Redesigning a three-helix minibinder against a DUF1858 domain-containing protein

The target is a DUF1858 domain-containing protein from Bacteroidota, and the sequence used may be one domain of it: MKNKNILLITPKSKIGELLEAYPELEEVLFSLSPSFKKLKNPALRKTIGKVATLQQVARVGNLSIDSLVNELRKRAGQETLELNELYQTESVTKPDWVKSENIKFEFDAIPVINAGENPMGIIFEYLDNLGNSEILLFKTPFFPAPILEKIKRKGFATFTLCLNENEFDNYIQKEH

The starting minibinder has 71 residues: NRSKKERFEDFLNILKKAEKQMPYSEEIEEIKEQAYELIEKGKELETEEEQEAVLDFLEEYIVELYELSKQ

Computed backbone of the complex, before any changes:
């Protein structure tokens, strides 16, 4: 079944995955950003397309990211959205392990990030002191995908709740 | 004039230098990781035309990263 799990088109959508899910958008994307016509080459599709997002395409092509994403969504039969809505976390059931009584550490990373400092050292120090079933809750002003990926690679479970476009609660627990 | 290998190394050095001067942001970190991957995989491409395409993309990508670091 083609496109059974339809890929939602967002600013973070990778071009390779996008064109695999929606081959019909190839000509639209290349007309909007001719520099990406090189992705007709399979080796370049596998390299550049693996990492290039619609956000980078818009910046390279001097395009509004909002206009680019929504034009592609319209052509793919997806509803147009304001960009703030695209950064909400998935609407999912809160995992059973996310319990407020198990929160041992809370860290508001928003001031640190707004000051231009790197919160990773502080986060990892908390993680080093986190026992089984204990939770670190840290707040960020955006969805912290690279931070969460690094945390997951260290053997921790994560869950992120979007409170609003500028406020995200990230729950972290050591996996058993 | 400059070899493809030398151009990839130039980008790597630019990226490392810029990294020391950048504030933390999720966007900057993601772009840095992607640029490193492009450099490593671009070196392994079979043809000079393919390598040139990656190098051309890196120029735009690194300029974007540098401009973001100034905000």
């Amino acid at each position: 079944m083609k496109n059974k799990n339809i890929l939602l088109i967002t600013p973070k959508s990778k071009i390779g995955e996008l064109l695999e899910a929606y081959p019909e958008l190839e000509e639209v994307l290349f007309s909007l950003s001719p520099s990406f016509k090189k992705l007709k080459n399979p080796a370049l599709r596998k390299t550049i397309g693996k990492v290039a997002t619609l956000q980078q395409v818009a910046r390279v092509g001097n395009l509004s990211i909002d206009s680019l994403v929504n034009e592609l969504r319209k052509r793919a039969g997806q509803e147009t959205l304001e960009l703030n809505e695209l950064y909400q976390t998935e609407s999912v059931t809160k995992p059973d392990w996310v319990k407020s009584e198990n929160i041992k550490f809370e860290f508001d990373a928003i001031p640190v990030i707004n000051a231009g400092e790197n919160p990773m050292g502080i986060i990892f120090e908390y993680l080093d002191n986190l026992g089984n079933s204990e939770i670190l809750l840290f707040k960020t002003p955006f969805f912290p995908a690279p931070i969460l990926e690094k945390i997951k690679r260290k053997g921790f479970a994560t869950f992120t709740l979007c409170l609003n476009e500028n406020e995200f609660d990230n729950y972290i627990q050591k996996e058993h | 004039n400059r070899s493809k290998k030398e151009r990839f190394e130039d980008f790597l050095n630019i990226l490392k230098k810029a990294e020391k001067q950048m504030p933390y942001s999720e966007e900057i970190e993601e772009i840095k990781e992607q640029a490193y991957e492009l450099i490593e995989k671009g070196k392994e491409l079979e043809t000079e035309e393919e390598q040139e395409a990656v190098l051309d993309f890196l120029e735009e990508y690194i300029v974007e990263l540098y401009e973001l670091s100034k905000q």

All structures here, and all gains, losses and neutral effects, are computational estimates, not measurements.

The first round took the starting design as the reference and tested Glu44Lys + Glu64Asp. The pair was predicted to strengthen binding, so it became the new reference. Residue 44, near the end of the binder's helix 2, had no steady contact with the target before or after. On helix 3, Glu64 had paired with the target's Arg59; Asp64 kept that salt bridge and added a hydrogen bond to the target's Gln56. That extra bond may have helped, though the two substitutions were not separated, and the binder's Asp56 lost its salt bridge with the target's Lys38.

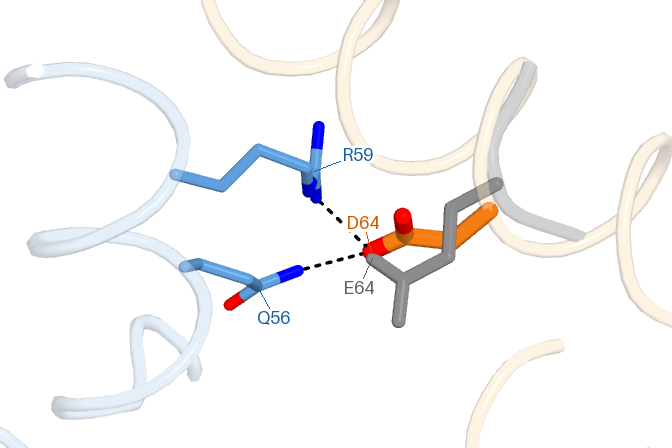
Glu64Asp on the binder, with the old side chain in gray, the new one in orange and the target's Gln56 and Arg59 in blue. Here and below, any dashes link polar atoms that lie close in one sampled model; the discussion ignores those that don't recur across predictions.

The second round tested Tyr24Arg + Lys41Arg + Leu45Met + Leu68Gln. The combination ranked far lower in silico, and the reference stayed put. In the reference, Lys41 on helix 2 rested on the target's Thr47, close to the like-charged Lys50, while Leu45, in the loop between helices 2 and 3, covered the target's Ala43. Tyr24 and Leu68 had no steady contact. The variant could not be placed reliably, so its new contacts are unknown. Arginine keeps lysine's positive charge, so Lys41Arg offered no obvious relief from Lys50.

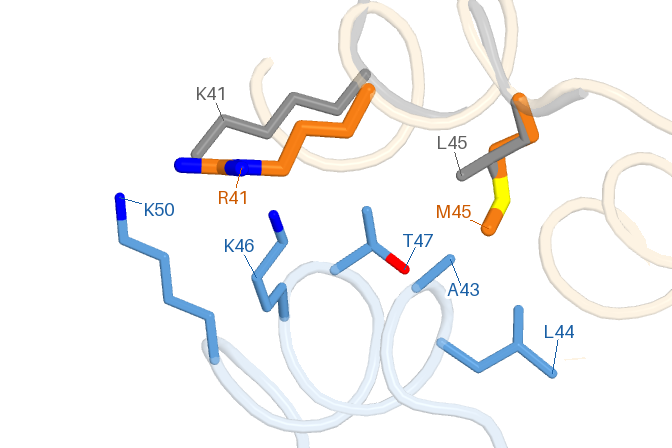
Lys41Arg and Leu45Met on the binder, shown with the target's Ala43, Leu44, Lys46, Thr47 and Lys50.

The third round tested Glu50Ala + Glu60Asp + Leu68Phe + Gln71Glu on the same reference. It was predicted to weaken binding severely and was dropped. Glu50, at the start of helix 3, had hydrogen-bonded to the target's Asn41; further along, Glu60 had paired with Arg59 and lain against Val60. Residues 68 and 71 had no steady contact. No trustworthy arrangement emerged for the variant. Alanine cannot replace the hydrogen bond from Glu50's side chain, which may be part of the loss, but four substitutions changed at once.

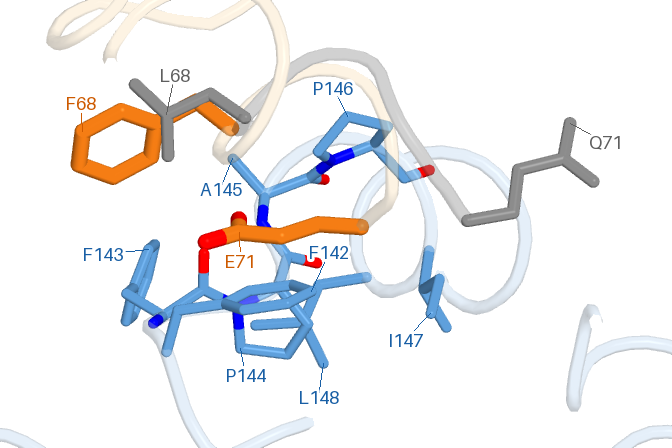
Leu68Phe and Gln71Glu on the binder, shown with the target's Phe142, Phe143, Pro144, Ala145, Pro146, Ile147 and Leu148.

The fourth round tested Leu45Phe + Glu50Asp. This smaller change also underperformed the reference by a wide margin in silico, and was not kept. Leu45 had covered the target's Ala43, and Glu50 had bonded to Asn41. Phenylalanine is larger than leucine, and aspartate is shorter than glutamate but carries the same charge. Neither change is drastic, and with the variant's position uncertain, the contacts do not explain the size of the drop.

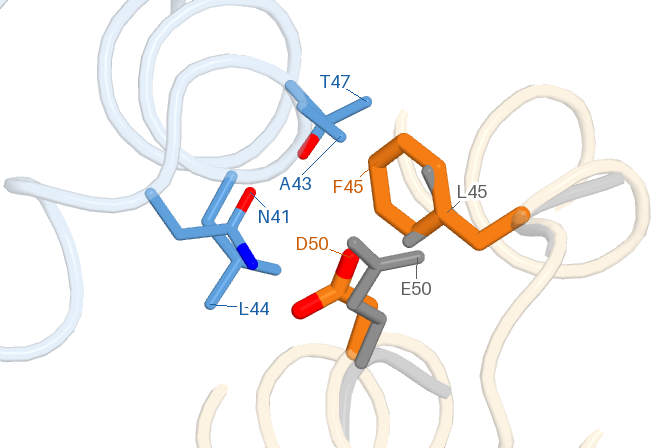
Leu45Phe and Glu50Asp on the binder, shown with the target's Asn41, Ala43, Leu44 and Thr47.

The fifth round tested Leu38Glu + Leu45Ala + Leu68Ser. It ranked far lower than the reference, which was retained. Leu38, midway along helix 2, had sat against the target's Thr47 and Ile48, and Leu45 against Ala43; Leu68 touched nothing steadily. The model gave no dependable placement for the variant. A likely contributor is the negative charge that Leu38Glu brought to a greasy contact with Ile48, although Leu45Ala also trimmed away nonpolar surface.

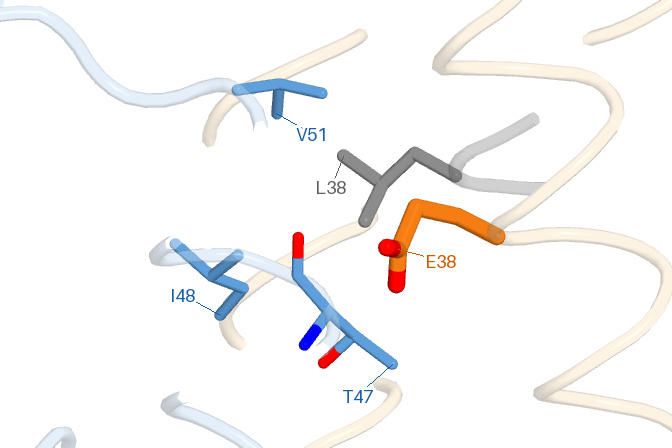
Leu38Glu on the binder, shown with the target's Thr47, Ile48 and Val51.

The sixth round tested Glu30Ile + Val54Tyr + Leu68Phe. Binding was predicted to weaken greatly, so the reference did not change. Glu30, early in helix 2, had formed a salt bridge with the target's Lys14, and Val54 on helix 3 had nestled against Ile48. Isoleucine has no charge to offer Lys14, and tyrosine is much bulkier than valine; either could have hurt. The variant's own contacts could not be read with confidence.

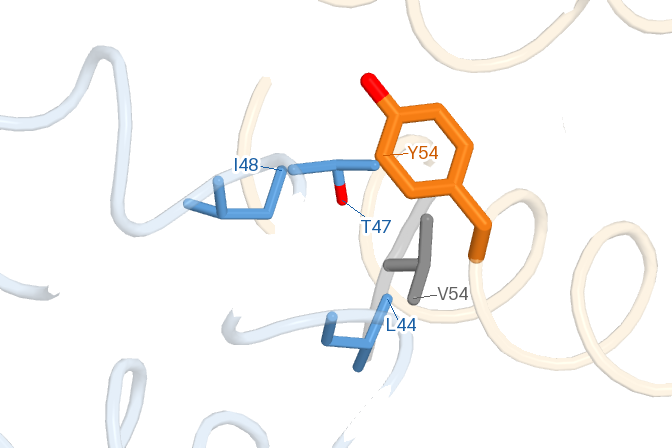
Val54Tyr on the binder, shown with the target's Leu44, Thr47 and Ile48.

The seventh round tested Gln34Lys + Tyr61Ile + Asp64Glu + Lys70Glu. It ranked lower than the reference, a plain loss rather than a collapse, and was set aside. On helix 2, Lys34 still lay against the target's Val51 and gained a hydrogen bond to its backbone. On helix 3, Tyr61 had contacted Val51 and bonded to its backbone, whereas Ile61 only grazed Gln56. Glu64 kept the bond to Gln56 but lost the salt bridge with Arg59. Residue 70 was out of reach throughout. The binder also shifted, and Phe57 lost its contact with the target's Phe36. Isoleucine cannot make tyrosine's polar contact, which may account for some of the loss.

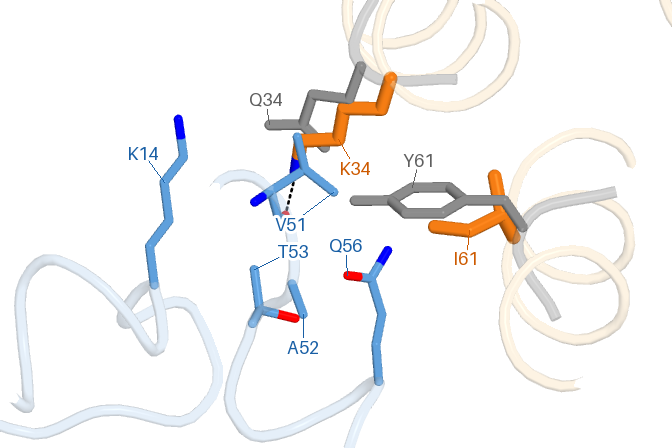
Gln34Lys and Tyr61Ile on the binder, shown with the target's Lys14, Val51, Ala52, Thr53 and Gln56.

The eighth round tested Leu38Ile + Val54Ile + Asp64Asn. It was predicted to weaken binding severely, leaving the reference in place. Leu38 had rested on the target's Thr47 and Ile48, Val54 on Ile48, and Asp64 had joined Arg59 and Gln56. The first two substitutions stay nonpolar, but asparagine is neutral and cannot form a salt bridge with Arg59. That may have mattered, though the variant's uncertain placement hides which change did the harm.

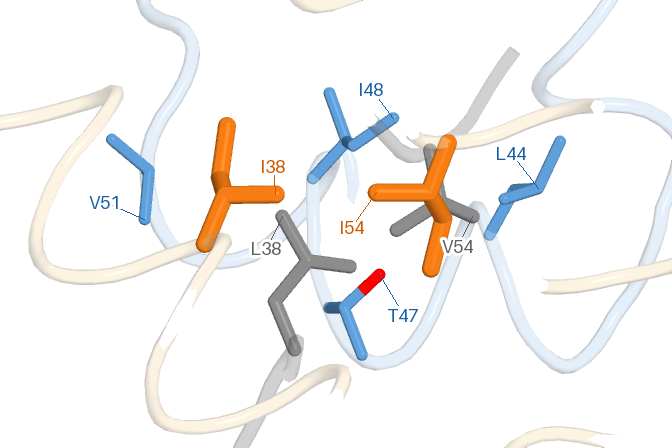
Leu38Ile and Val54Ile on the binder, shown with the target's Leu44, Thr47, Ile48 and Val51.

The ninth round tested Glu40Gln + Ala53Glu + Val63Thr. The result was far worse than the reference in silico, and nothing was carried forward. Residues 40 and 63 had no steady contact with the target. Ala53, on the face of helix 3 turned toward the target, had sat against Leu44. A charged glutamate beside that nonpolar leucine is a plausible cause, but the modelled complex was too uncertain to show where Glu53 went.

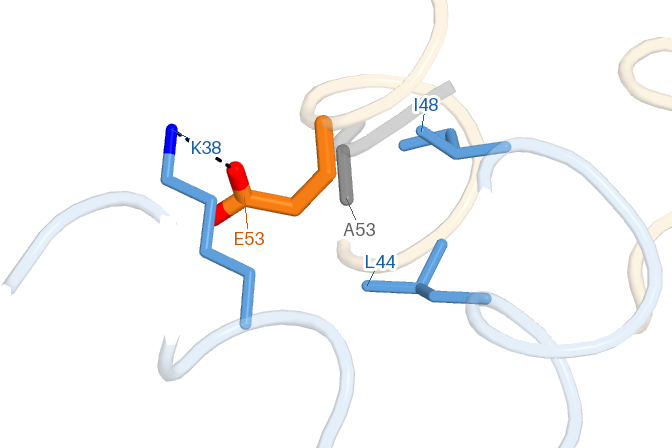
Ala53Glu on the binder, shown with the target's Lys38, Leu44 and Ile48.

The tenth round tested Leu45Phe + Ala53Phe + Tyr61Gln. This combination outperformed the reference in silico and replaced it. Phe53 reached the target's Phe36, Lys38, Leu39, Leu44 and Ile48, where Ala53 had met only Leu44. Phe45 extended from Ala43 to Leu44 and Thr47. Gln61 kept the bond to Val51's backbone and added one to Gln56. The binder shifted, and Phe57 gained contact with Val57 and Val60, while Leu38 let go of Ile48. The larger nonpolar surface at 45 and 53 probably helped, but the three substitutions share the credit.

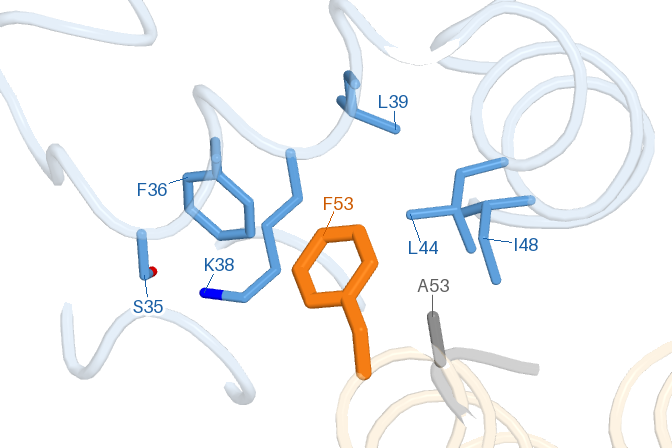
Ala53Phe on the binder, shown with the target's Ser35, Phe36, Lys38, Leu39, Leu44 and Ile48.

The eleventh round tested Glu50Asp + Lys70Gln on this new reference. The predicted effect was essentially neutral, and the reference, with Glu50, was kept. Asp50 still touched the target's Leu44 but lost the hydrogen bond to Asn41, and residue 70 made no steady contact either way. The bond to Asn41 may therefore be worth little in this setting, though a small shift of the binder blurs the comparison.

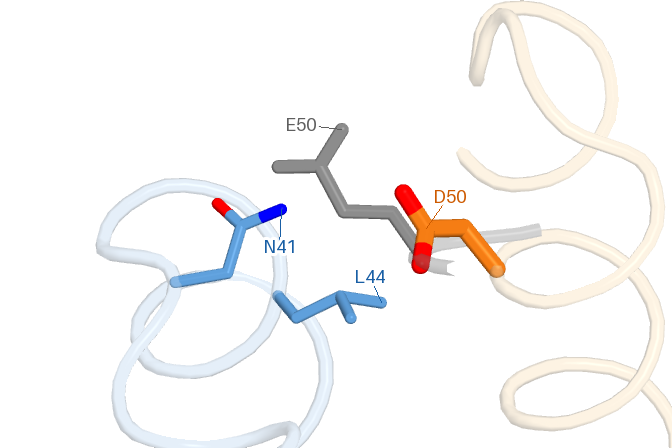
Glu50Asp on the binder, shown with the target's Asn41 and Leu44.

The twelfth round tested Glu50Phe + Gln61Tyr + Asp64Glu. It was predicted to weaken binding severely, so the reference stood. Phe50 lay over the target's Lys38, Asn41 and Leu44, and Tyr61 added contact with Val51 and Gln56 while keeping its hydrogen bonds. Against that, Glu64 lost the salt bridge with Arg59, and Val54 came away from Ile48. Losing the charge pair may have cost something, but the contacts do not explain so large a drop.

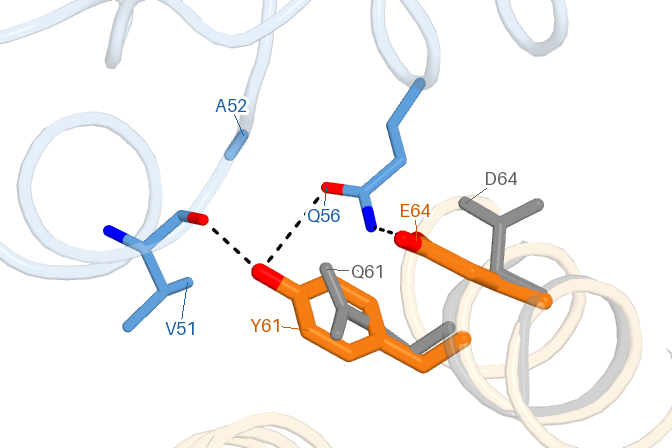
Gln61Tyr and Asp64Glu on the binder, shown with the target's Val51, Ala52 and Gln56.

The thirteenth round tested Val54Phe + Asp64Asn. It ranked far below the reference, which again stayed as it was. Val54 had rested against the target's Ile48, and Asp64 had held Arg59 and Gln56. Phenylalanine is much larger than valine, and asparagine gives up the charge that pairs with Arg59. Either might be to blame; the model settled on no clear arrangement that would tell them apart.

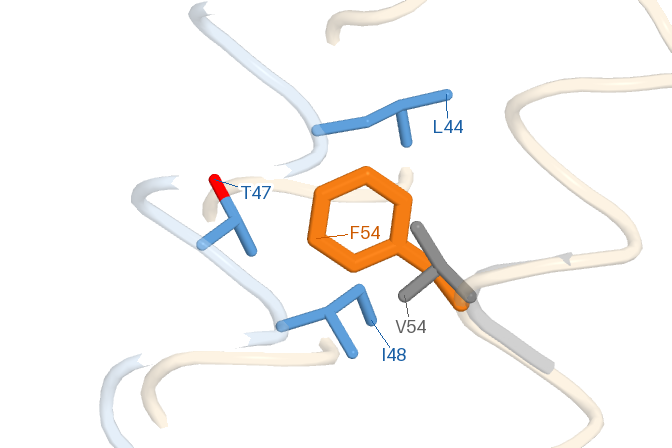
Val54Phe on the binder, shown with the target's Leu44, Thr47 and Ile48.

The fourteenth round tested Arg2Pro + Lys4Pro + Lys32Ile + Glu50Asp. It was predicted to strengthen binding and became the new reference. Residues 2 and 4, near the start of the chain, and 32, on helix 2, had no steady contact before or after. Asp50 gave up the bond to the target's Asn41 but formed a salt bridge with Lys38 and stayed against Leu44. That opposite-charge pairing is the only visible gain at the interface, yet any of the other three could have contributed indirectly.

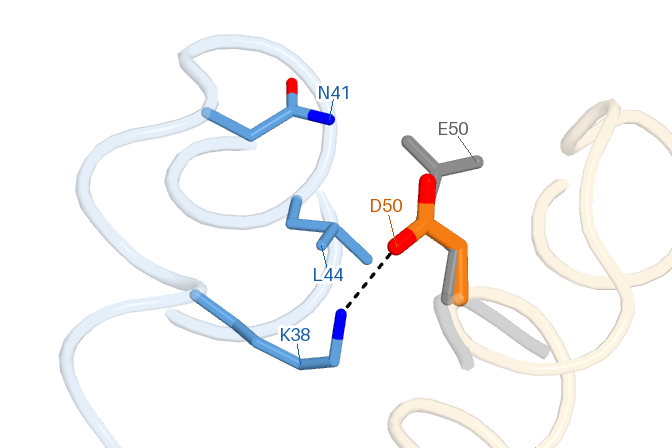
Glu50Asp on the binder, shown with the target's Lys38, Asn41 and Leu44.

The fifteenth round tested Glu37Asp + Phe57Leu + Glu60Leu. It underperformed the reference heavily in silico and was rejected. Glu37 on helix 2 had paired with the target's Lys50. On helix 3, Phe57 had filled in against Phe36, Ile48, Ala52, Val57 and Val60, and Glu60 had paired with Arg59. Leucine at 60 removes the charge facing Arg59, a likely cost, and leucine at 57 is smaller and not aromatic. The variant's contacts could not be determined.

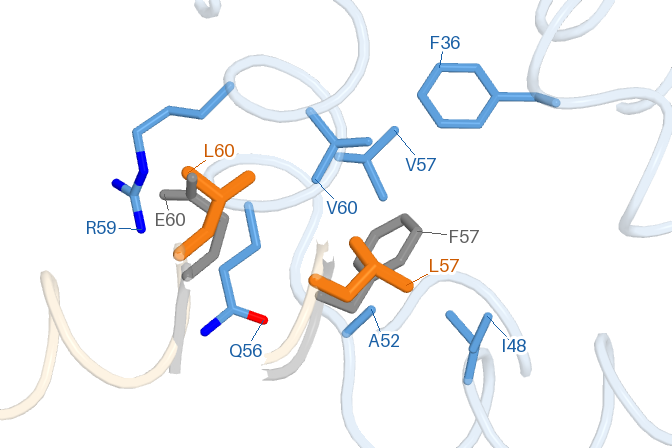
Phe57Leu and Glu60Leu on the binder, shown with the target's Phe36, Ile48, Ala52, Gln56, Val57, Arg59 and Val60.

The sixteenth round tested Gln34Lys + Phe45Leu + Asp50Glu + Phe53Glu. It was predicted to weaken binding severely, and the reference survived. Phe53 had covered the target's Phe36, Lys38, Leu39, Leu44 and Ile48; Phe45 had sat on Ala43, Leu44 and Thr47; Asp50 had paired with Lys38; and Gln34 had touched Val51. Putting a charged glutamate in place of Phe53 on a largely nonpolar patch is a probable cause, though no reliable complex was obtained to confirm it.

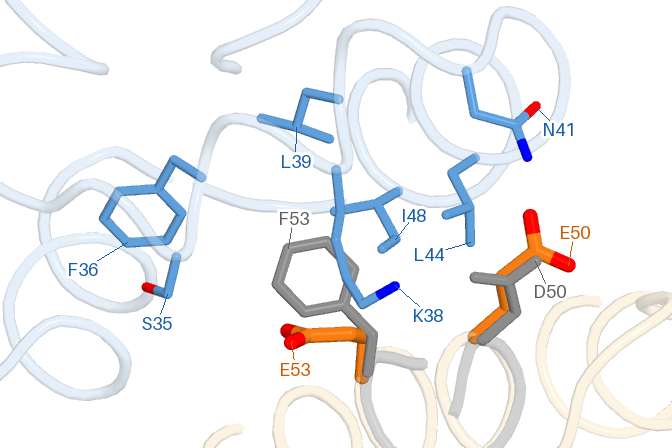
Asp50Glu and Phe53Glu on the binder, shown with the target's Ser35, Phe36, Lys38, Leu39, Asn41, Leu44 and Ile48.

The best design overall was the one from the fourteenth round, predicted to bind far better than the start: NPSPKERFEDFLNILKKAEKQMPYSEEIEEIIEQAYELIEKGKKFETEEDQEFVLDFLEEQIVDLYELSKQ

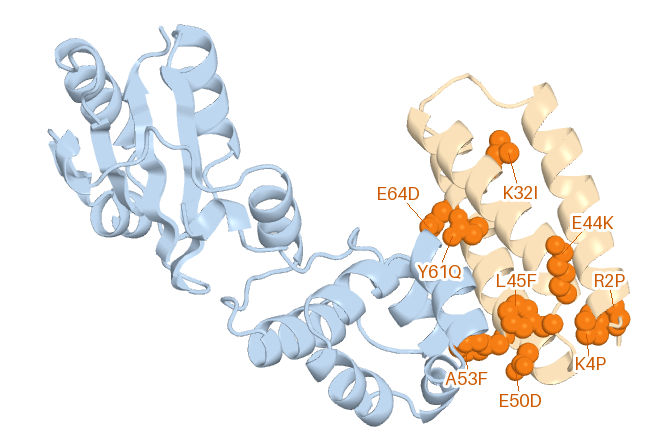
The whole final complex, with the target in pale blue, the binder in pale orange and the side chains that differ from the start as orange spheres.

Taken together, the predictions favor a nonpolar center ringed by acidic side chains. Binder positions 53 and 57 carry much of that center, and phenylalanine at both covers the target's Phe36 and Ile48. Glutamate at 53 went with a severe loss both times it was tried. Position 45 suits phenylalanine when Phe53 is also present; the one trial of Phe45 without it fared badly, but Glu50Asp was changed too. Leu38 and Val54 are best left alone, since every replacement tried there, even a nonpolar one, came in a failing combination.

Around the center, the target's lysines and Arg59 call for negative charge: Glu30 toward Lys14, Glu37 toward Lys50, Glu49 and Asp50 toward Lys38, and Glu60 and Asp64 toward Arg59. At 64, aspartate looks better than glutamate or asparagine, though it was never tested alone. Aspartate at 50 depends on its surroundings, having been harmful, neutral and helpful in different company. Glutamine fits at 34 and 61, near Val51 and Gln56. What to avoid, on these predictions, is charge in the nonpolar center and the loss of acids facing the target's basic residues. Lys41, close to the target's Lys50, remains an open question, because only arginine was tried there.